Side-chain changes in a minibinder against tapeworm eIF4E

The target was the 25 kDa subunit of eIF-4F from a tapeworm (Eucestoda), better known as eIF4E, the protein that recognizes the cap of messenger RNA. The site was a mostly helical surface where aromatic and other nonpolar side chains lay among histidines and glutamates.

The target sequence was: MLHFNFSWNFYVFSYGLGRAWEESMQKIVTFSTVEHFWSIMFHTLPPSEIANGTDLYVFKDGIQPMWEDPKNQHGGRWLINYTHDIHDPYWEELLMLIVGNSWDTEQESEEICGAVFQPRARGVKISLWTSDCEDEESIMRIGRRVKEVLNYPDRLLYQTVQQQQNAPKGQDLAQGKYFV

The starting minibinder, 72 residues long, was: MDELLEDLRQIGKVLEEVAAEVKKERGGSSNQFSDKEVEAIVKRTFDIMLKDPKYAEKLKGYKNYDFSILFQ

Predicted structure:
Amino acid sequence: MLHFNFSWNFYVFSYGLGRAWEESMQKIVTFSTVEHFWSIMFHTLPPSEIANGTDLYVFKDGIQPMWEDPKNQHGGRWLINYTHDIHDPYWEELLMLIVGNSWDTEQESEEICGAVFQPRARGVKISLWTSDCEDEESIMRIGRRVKEVLNYPDRLLYQTVQQQQNAPKGQDLAQGKYFV
Amino acid sequence: MDELLEDLRQIGKVLEEVAAEVKKERGGSSNQFSDKEVEAIVKRTFDIMLKDPKYAEKLKGYKNYDFSILFQ
């Protein structure tokens, strides 16, 4: 078995359960090996099999997929927002990057919290959550690595949890604390 | 650059090739695979990887993996 440096939790969030957010967020499995990872990924492939409004979460074991978690609450996210294209492998590449732990420094590695995939009829949001929104050096290296590995053509924005919490209702955030 | 990331990518590539072969064999138009098809594709992928001298030692023990643990 090829082991990762961390254990990861895979969650599915499904709208339409008619219950509290916690009841809509379902932990599916914990994994820590390449073999297990690809089995999970293939169960979620292709993206057309994922209903719009069904969100996927992959977070380090020990970090809850919510802003209130101590590892998340002072952090932020790199946001990738794009029109859906069946040939864009961005989710898989991002997941391979984070579970493969392909960062330049241990500080960057420790600041990774998890990733979120949010398919919608109008397009896709993919996010990489990090734990310390004030650590510009690590955030910028993480963002540059993400852009490089995904070969993403547009700018990425980093938005803090506080910025997201304070955003006006119904408005897209056009600003971020950092960009690459 | 990173060996683990490269290994992930190579295994993913073989998995996609095996999935395409299985789709052709069944003659179906659906992109969705049944649970049995998914299990067969993953198993066939790792059987291929175990024959590659680069991966044989790295993936040692896969044959003993209980795939049913993925389902609850």

All structures and binding effects described here came from computation, and none from experiment. In the starting model, the binder's first helix lay against target Trp38 and Met96, its second met target Glu35, Ser39, Phe42 and His43, and its third reached the target's N-terminus. Each design was built from, and compared with, the best one so far, called the template.

Gln10→Glu, in the binder's first helix, left predicted binding about the same. Neither side chain kept up any contact with the target, so the new charge had no obvious partner. The starting design remained the template.

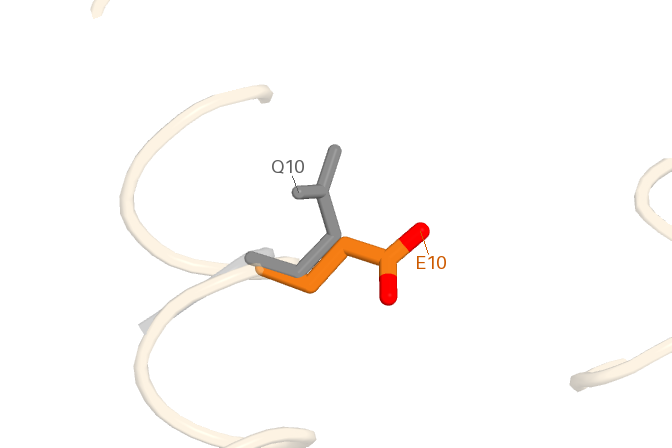
Gln10→Glu, with no target residue near enough to draw; close-ups show the old side chain in gray, the new one in orange and target residues in blue. Only one of the repeated predictions is pictured each time, with dashes for its possible hydrogen bonds; the text goes by what most predictions agree on, which may be fewer bonds.

Leu15→Val, farther along that helix, was predicted to weaken binding and was dropped. The leucine had rested against target Phe42. Valine branches close to the backbone and suits helices less well, which may have mattered, but the variant could not be placed reliably on the target.

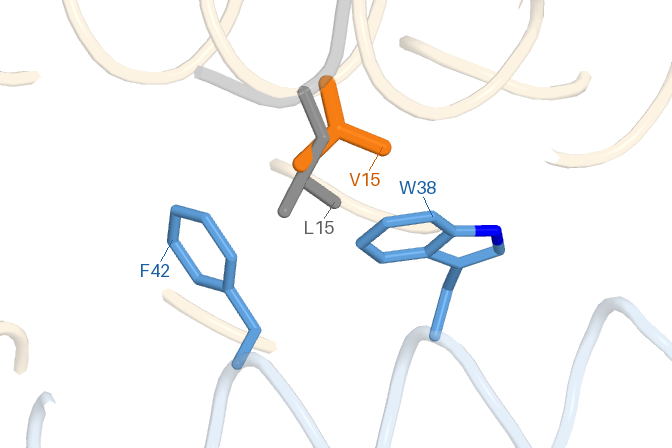
Leu15→Val beside target Trp38 and Phe42.

With Leu59→Lys in the third helix, predicted binding was weaker, so leucine stayed. It had touched target Leu2 and Glu35. A lysine might seem a natural partner for that glutamate, but its position was uncertain, and losing a nonpolar neighbor for Leu2 may have counted for more.

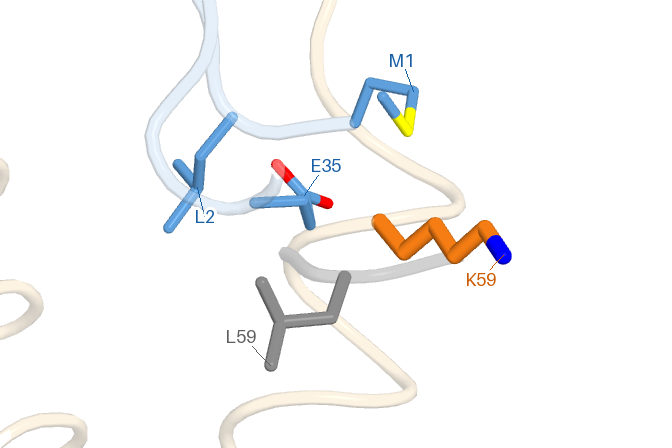
Leu59→Lys, laid onto the template's pose, with target Met1, Leu2 and Glu35.

Met1→Trp, at the binder's N-terminus, was expected to reduce affinity and was set aside. The methionine had only grazed target Arg145. With so little contact to lose and no dependable model of the variant, the cause was unclear.

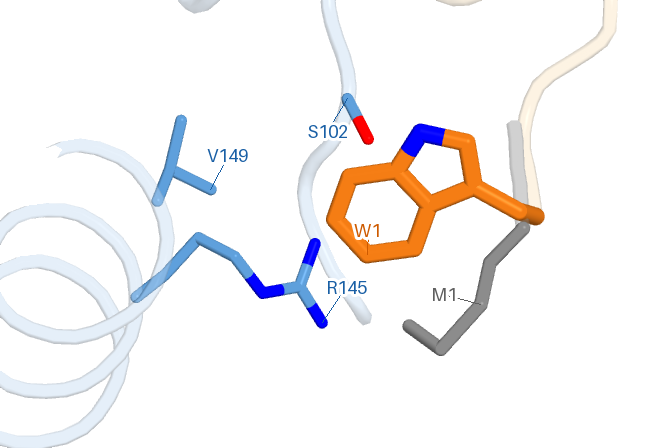
Met1→Trp near target Ser102, Arg145 and Val149.

Gly12→Arg, in the first helix, was predicted to strengthen binding. Glycine had scarcely reached target Trp38, whereas arginine lay against Trp38 and Met96 and formed salt bridges with target Glu92 and Glu93. A long side chain probably helped by covering a surface that glycine left bare, and it is also more at home in a helix. Although binder Tyr65 lost a hydrogen bond to target His36, and binder Leu70 lost touch with target Ser39, this design became the template.

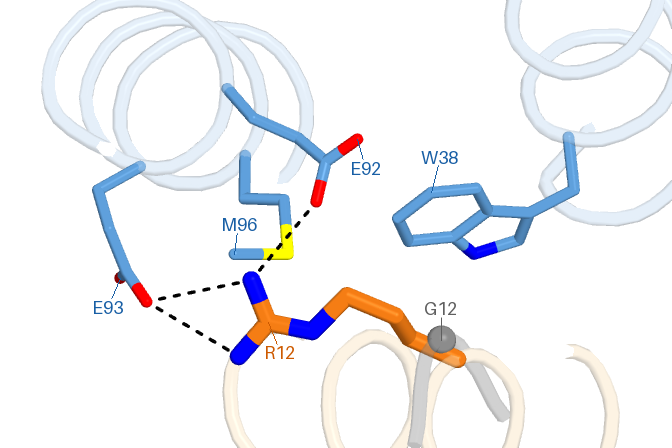
Gly12→Arg among target Trp38, Glu92, Glu93 and Met96.

Ala19→Ser, later in the same helix, made little difference to predicted binding. Both small side chains touched target Phe42. The hydrogen bond from binder Tyr65 to target His36 returned without evident benefit, and alanine was retained.

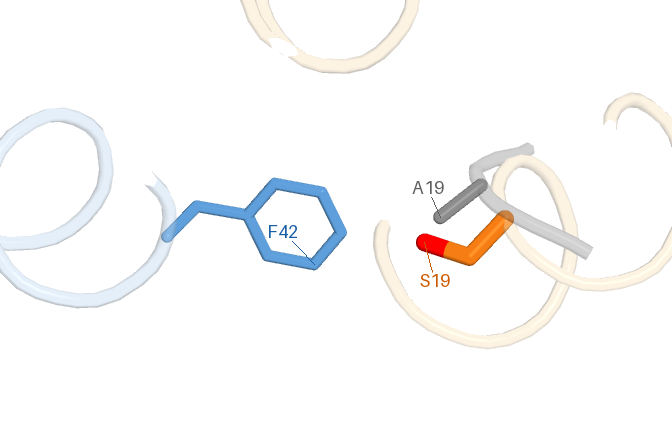
Ala19→Ser next to target Phe42.

Predicted binding was much weaker with Phe46→Pro, in the second helix, and the change was discarded. The phenylalanine ring had lain against target Glu35, while the variant had no trustworthy placement. Removing the large nonpolar ring was a likely cost, perhaps compounded by proline's inability to donate a helical hydrogen bond.

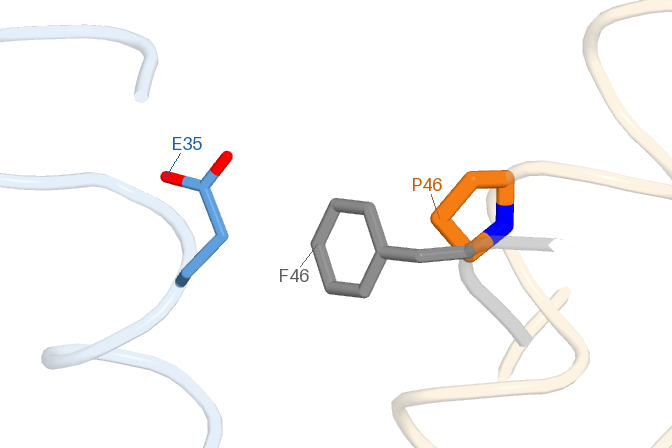
Phe46→Pro with target Glu35.

Phe67→Tyr, in the binder's C-terminal loop, left expected affinity essentially level. Tyrosine preserved the ring's contact with target Ser39 and also reached His43. The extra contact brought no clear advantage, and the template kept phenylalanine.

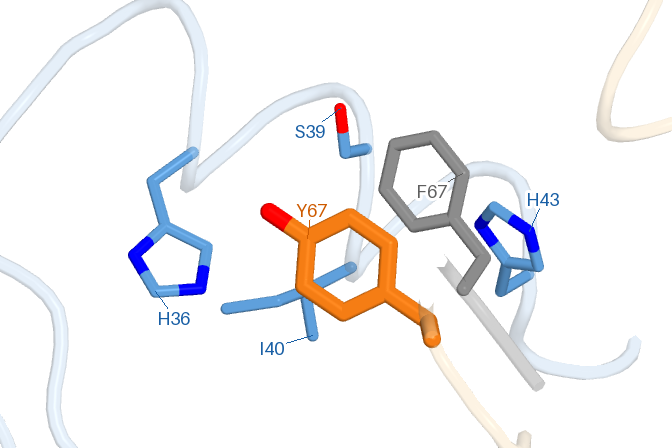
Phe67→Tyr, with the old binder laid onto the new pose, near target His36, Ser39, Ile40 and His43.

Lys58→Phe, in the third helix, was predicted to weaken binding greatly and was not adopted. In the template, the lysine only brushed target Met1 and Leu2, and the variant's binding position was unresolved. Such light contacts did not explain so large an effect.

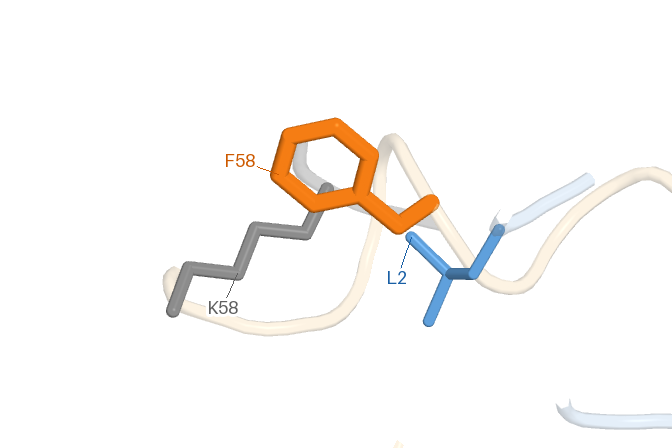
Lys58→Phe beside target Leu2.

Leu8→Phe, in the first helix, was expected to reduce affinity sharply. Leucine had nestled among target Phe4, Val34, Phe37, Trp38 and Met96, with a hydrogen bond from its backbone to Trp38. No reliable complex emerged for the variant, but a rigid ring was plausibly too large or the wrong shape for this nonpolar pocket. Leucine stayed.

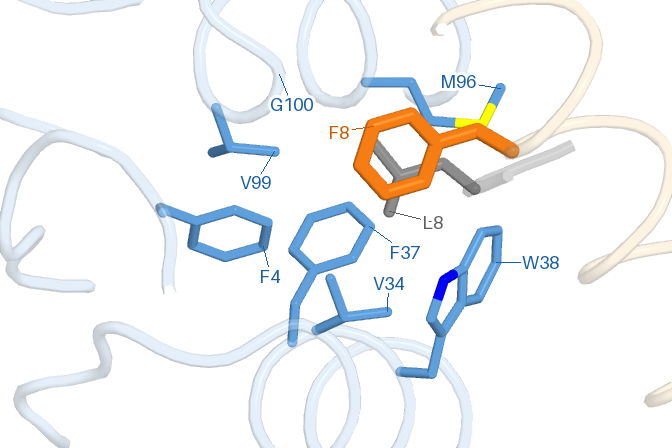
Leu8→Phe among target residues including Phe4, Val34, Phe37, Trp38 and Met96.

After Tyr65→Leu, in the C-terminal loop, predicted binding was much as before. Leucine touched target His36 as tyrosine had, suggesting that this contact did not require an aromatic ring. The template was unchanged.

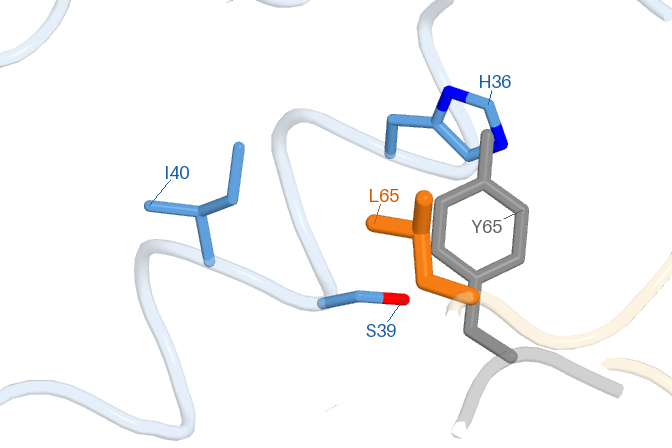
Tyr65→Leu, with the old binder laid onto the new pose, near target His36, Ser39 and Ile40.

Val38→Ser, in the second helix, was expected to enhance affinity. Both residues sat against target Phe42 and His43, so the contacts offered no clear explanation, though a smaller, polar side chain may have been a better neighbor for the histidine. Ser38 joined Arg12 in the template.

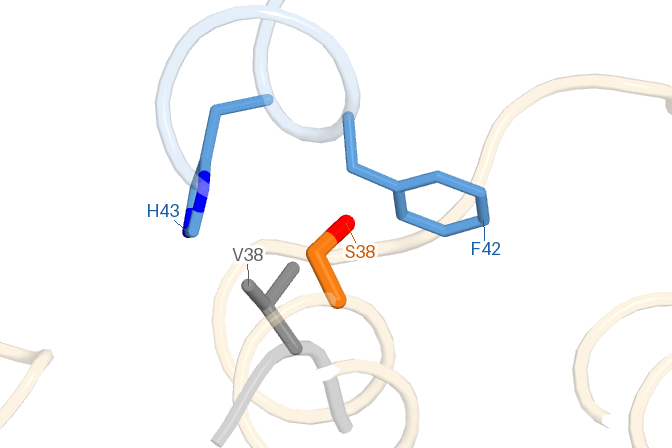
Val38→Ser against target Phe42 and His43.

Phe46→His, also in the second helix, made predicted binding far weaker and was rejected. The model was too uncertain to show whether the contact with target Glu35 survived. Histidine keeps a ring but is smaller and more polar, so together with the proline result it suggested a need for nonpolar bulk here.

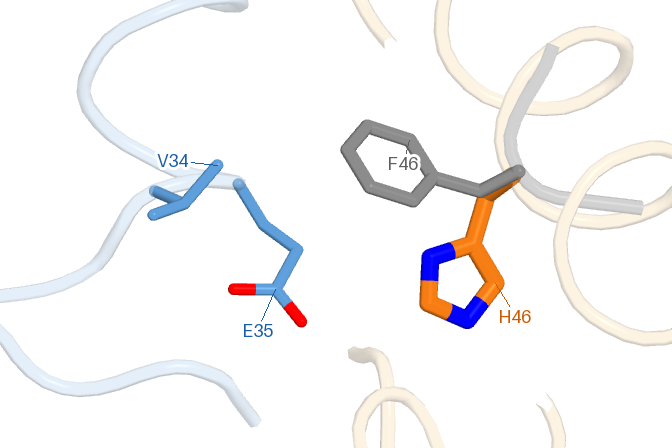
Phe46→His near target Val34 and Glu35.

Leu8→Tyr and Ile11→Leu, made together in the first helix, were predicted to weaken binding severely, and neither was kept. Leu8 had occupied the target's nonpolar pocket and Ile11 had leaned on target Trp38, but their replacements could not be located with confidence. The result echoed the earlier aromatic change at position 8, although a cost from position 11 could not be excluded.

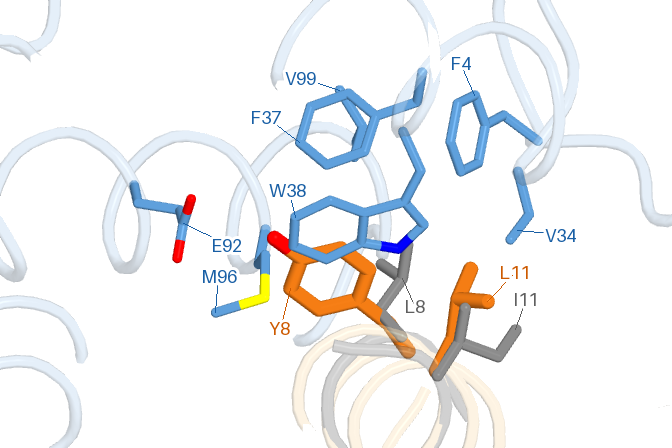
Leu8→Tyr and Ile11→Leu, laid onto the template's pose, with target residues including Phe4, Phe37, Trp38 and Met96.

With Met1→Ser at the N-terminus and Leu15→Gly in the first helix, predicted binding was stronger, and both entered the template. Where methionine had only skimmed target Asn101 and Ser102, serine formed backbone-to-backbone hydrogen bonds with Gly100 and Asn101. Leu15 had by then been touching target Trp38 and Phe42, while glycine hardly reached Phe42.

Contacts shifted elsewhere too. Binder Asn31 gained a hydrogen bond to target Glu49, and binder Arg9 and Ser38 bonded to the target backbone at Val149 and Phe42, respectively. Binder Arg12 lost its salt bridge to target Glu92, and binder Ala19 and Phe33 parted from Phe42. The binder may have settled differently on the site, but neither change was tried alone, so neither could take the credit.

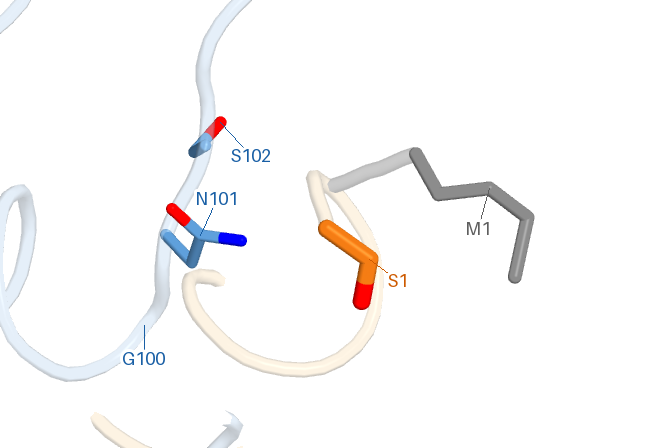
Met1→Ser beside target Gly100, Asn101 and Ser102.

Val42→Leu, in the second helix, was predicted to strengthen binding greatly and was carried forward. Valine had touched target Ser39 and Phe42, and the longer leucine added Trp38, probably fitting the aromatic surface more fully. Nearby, binder Asn31 met target Pro46, while binder Asp35 and the backbone of Phe33 formed hydrogen bonds with target His43. In exchange, binder Ser38 lost its bond to the target backbone, and binder Leu4 and Phe46 lost contact with target Leu2 and Trp38, respectively.

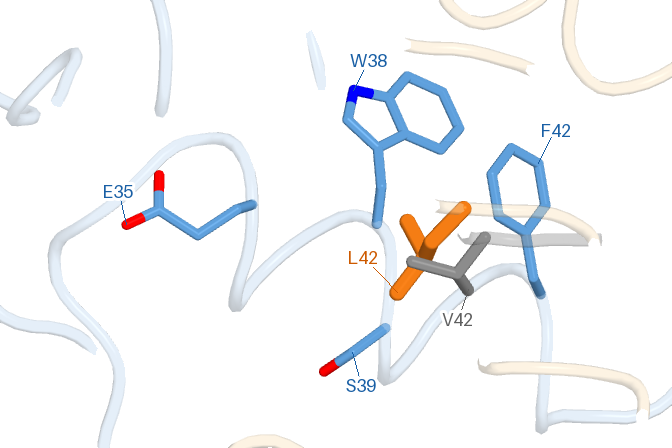
Val42→Leu with target Glu35, Trp38, Ser39 and Phe42.

Arg12→Met, in the first helix, had no appreciable effect on expected affinity, so arginine remained. Methionine gave up the salt bridge with target Glu93 but still covered Trp38 and Met96, and it also touched Glu92. This suggested that reach mattered more than positive charge at this position.

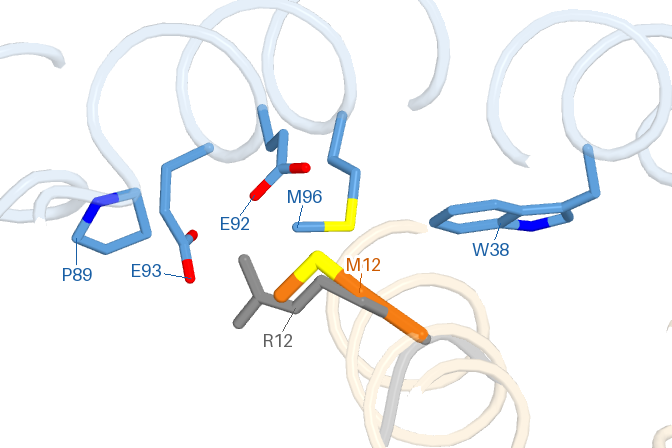
Arg12→Met among target Trp38, Pro89, Glu92, Glu93 and Met96.

The best design overall combined Met1→Ser, Gly12→Arg, Leu15→Gly, Val38→Ser and Val42→Leu. Its predicted binding was far stronger than that of the starting design, and its interface was modelled with confidence.

Its sequence was: SDELLEDLRQIRKVGEEVAAEVKKERGGSSNQFSDKESEAILKRTFDIMLKDPKYAEKLKGYKNYDFSILFQ

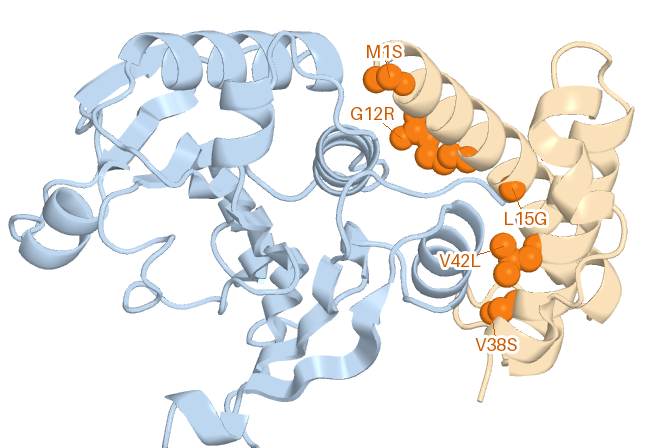
The final complex, with the target in pale blue, the binder in pale orange and side chains that differ from the start as orange spheres.

The predictions favored a binder that covered the surface around target Trp38, Phe42 and Met96 with well-sized side chains. On the binder, that meant leucine in the pocket at position 8, a long residue such as arginine or methionine at 12, and leucine over valine at 42. They also favored serine at 38, beside target His43, and keeping Phe46, Lys58 and Leu59 near target Glu35 and the target's N-terminus. Binder Ser1 and Gly15 were supported only as a pair, while positions 10, 19, 65 and 67 tolerated the changes tried. The choices to avoid, by these predictions, were aromatic rings at 8, proline or histidine at 46 and phenylalanine at 58, followed by tryptophan at 1, valine at 15 and lysine at 59.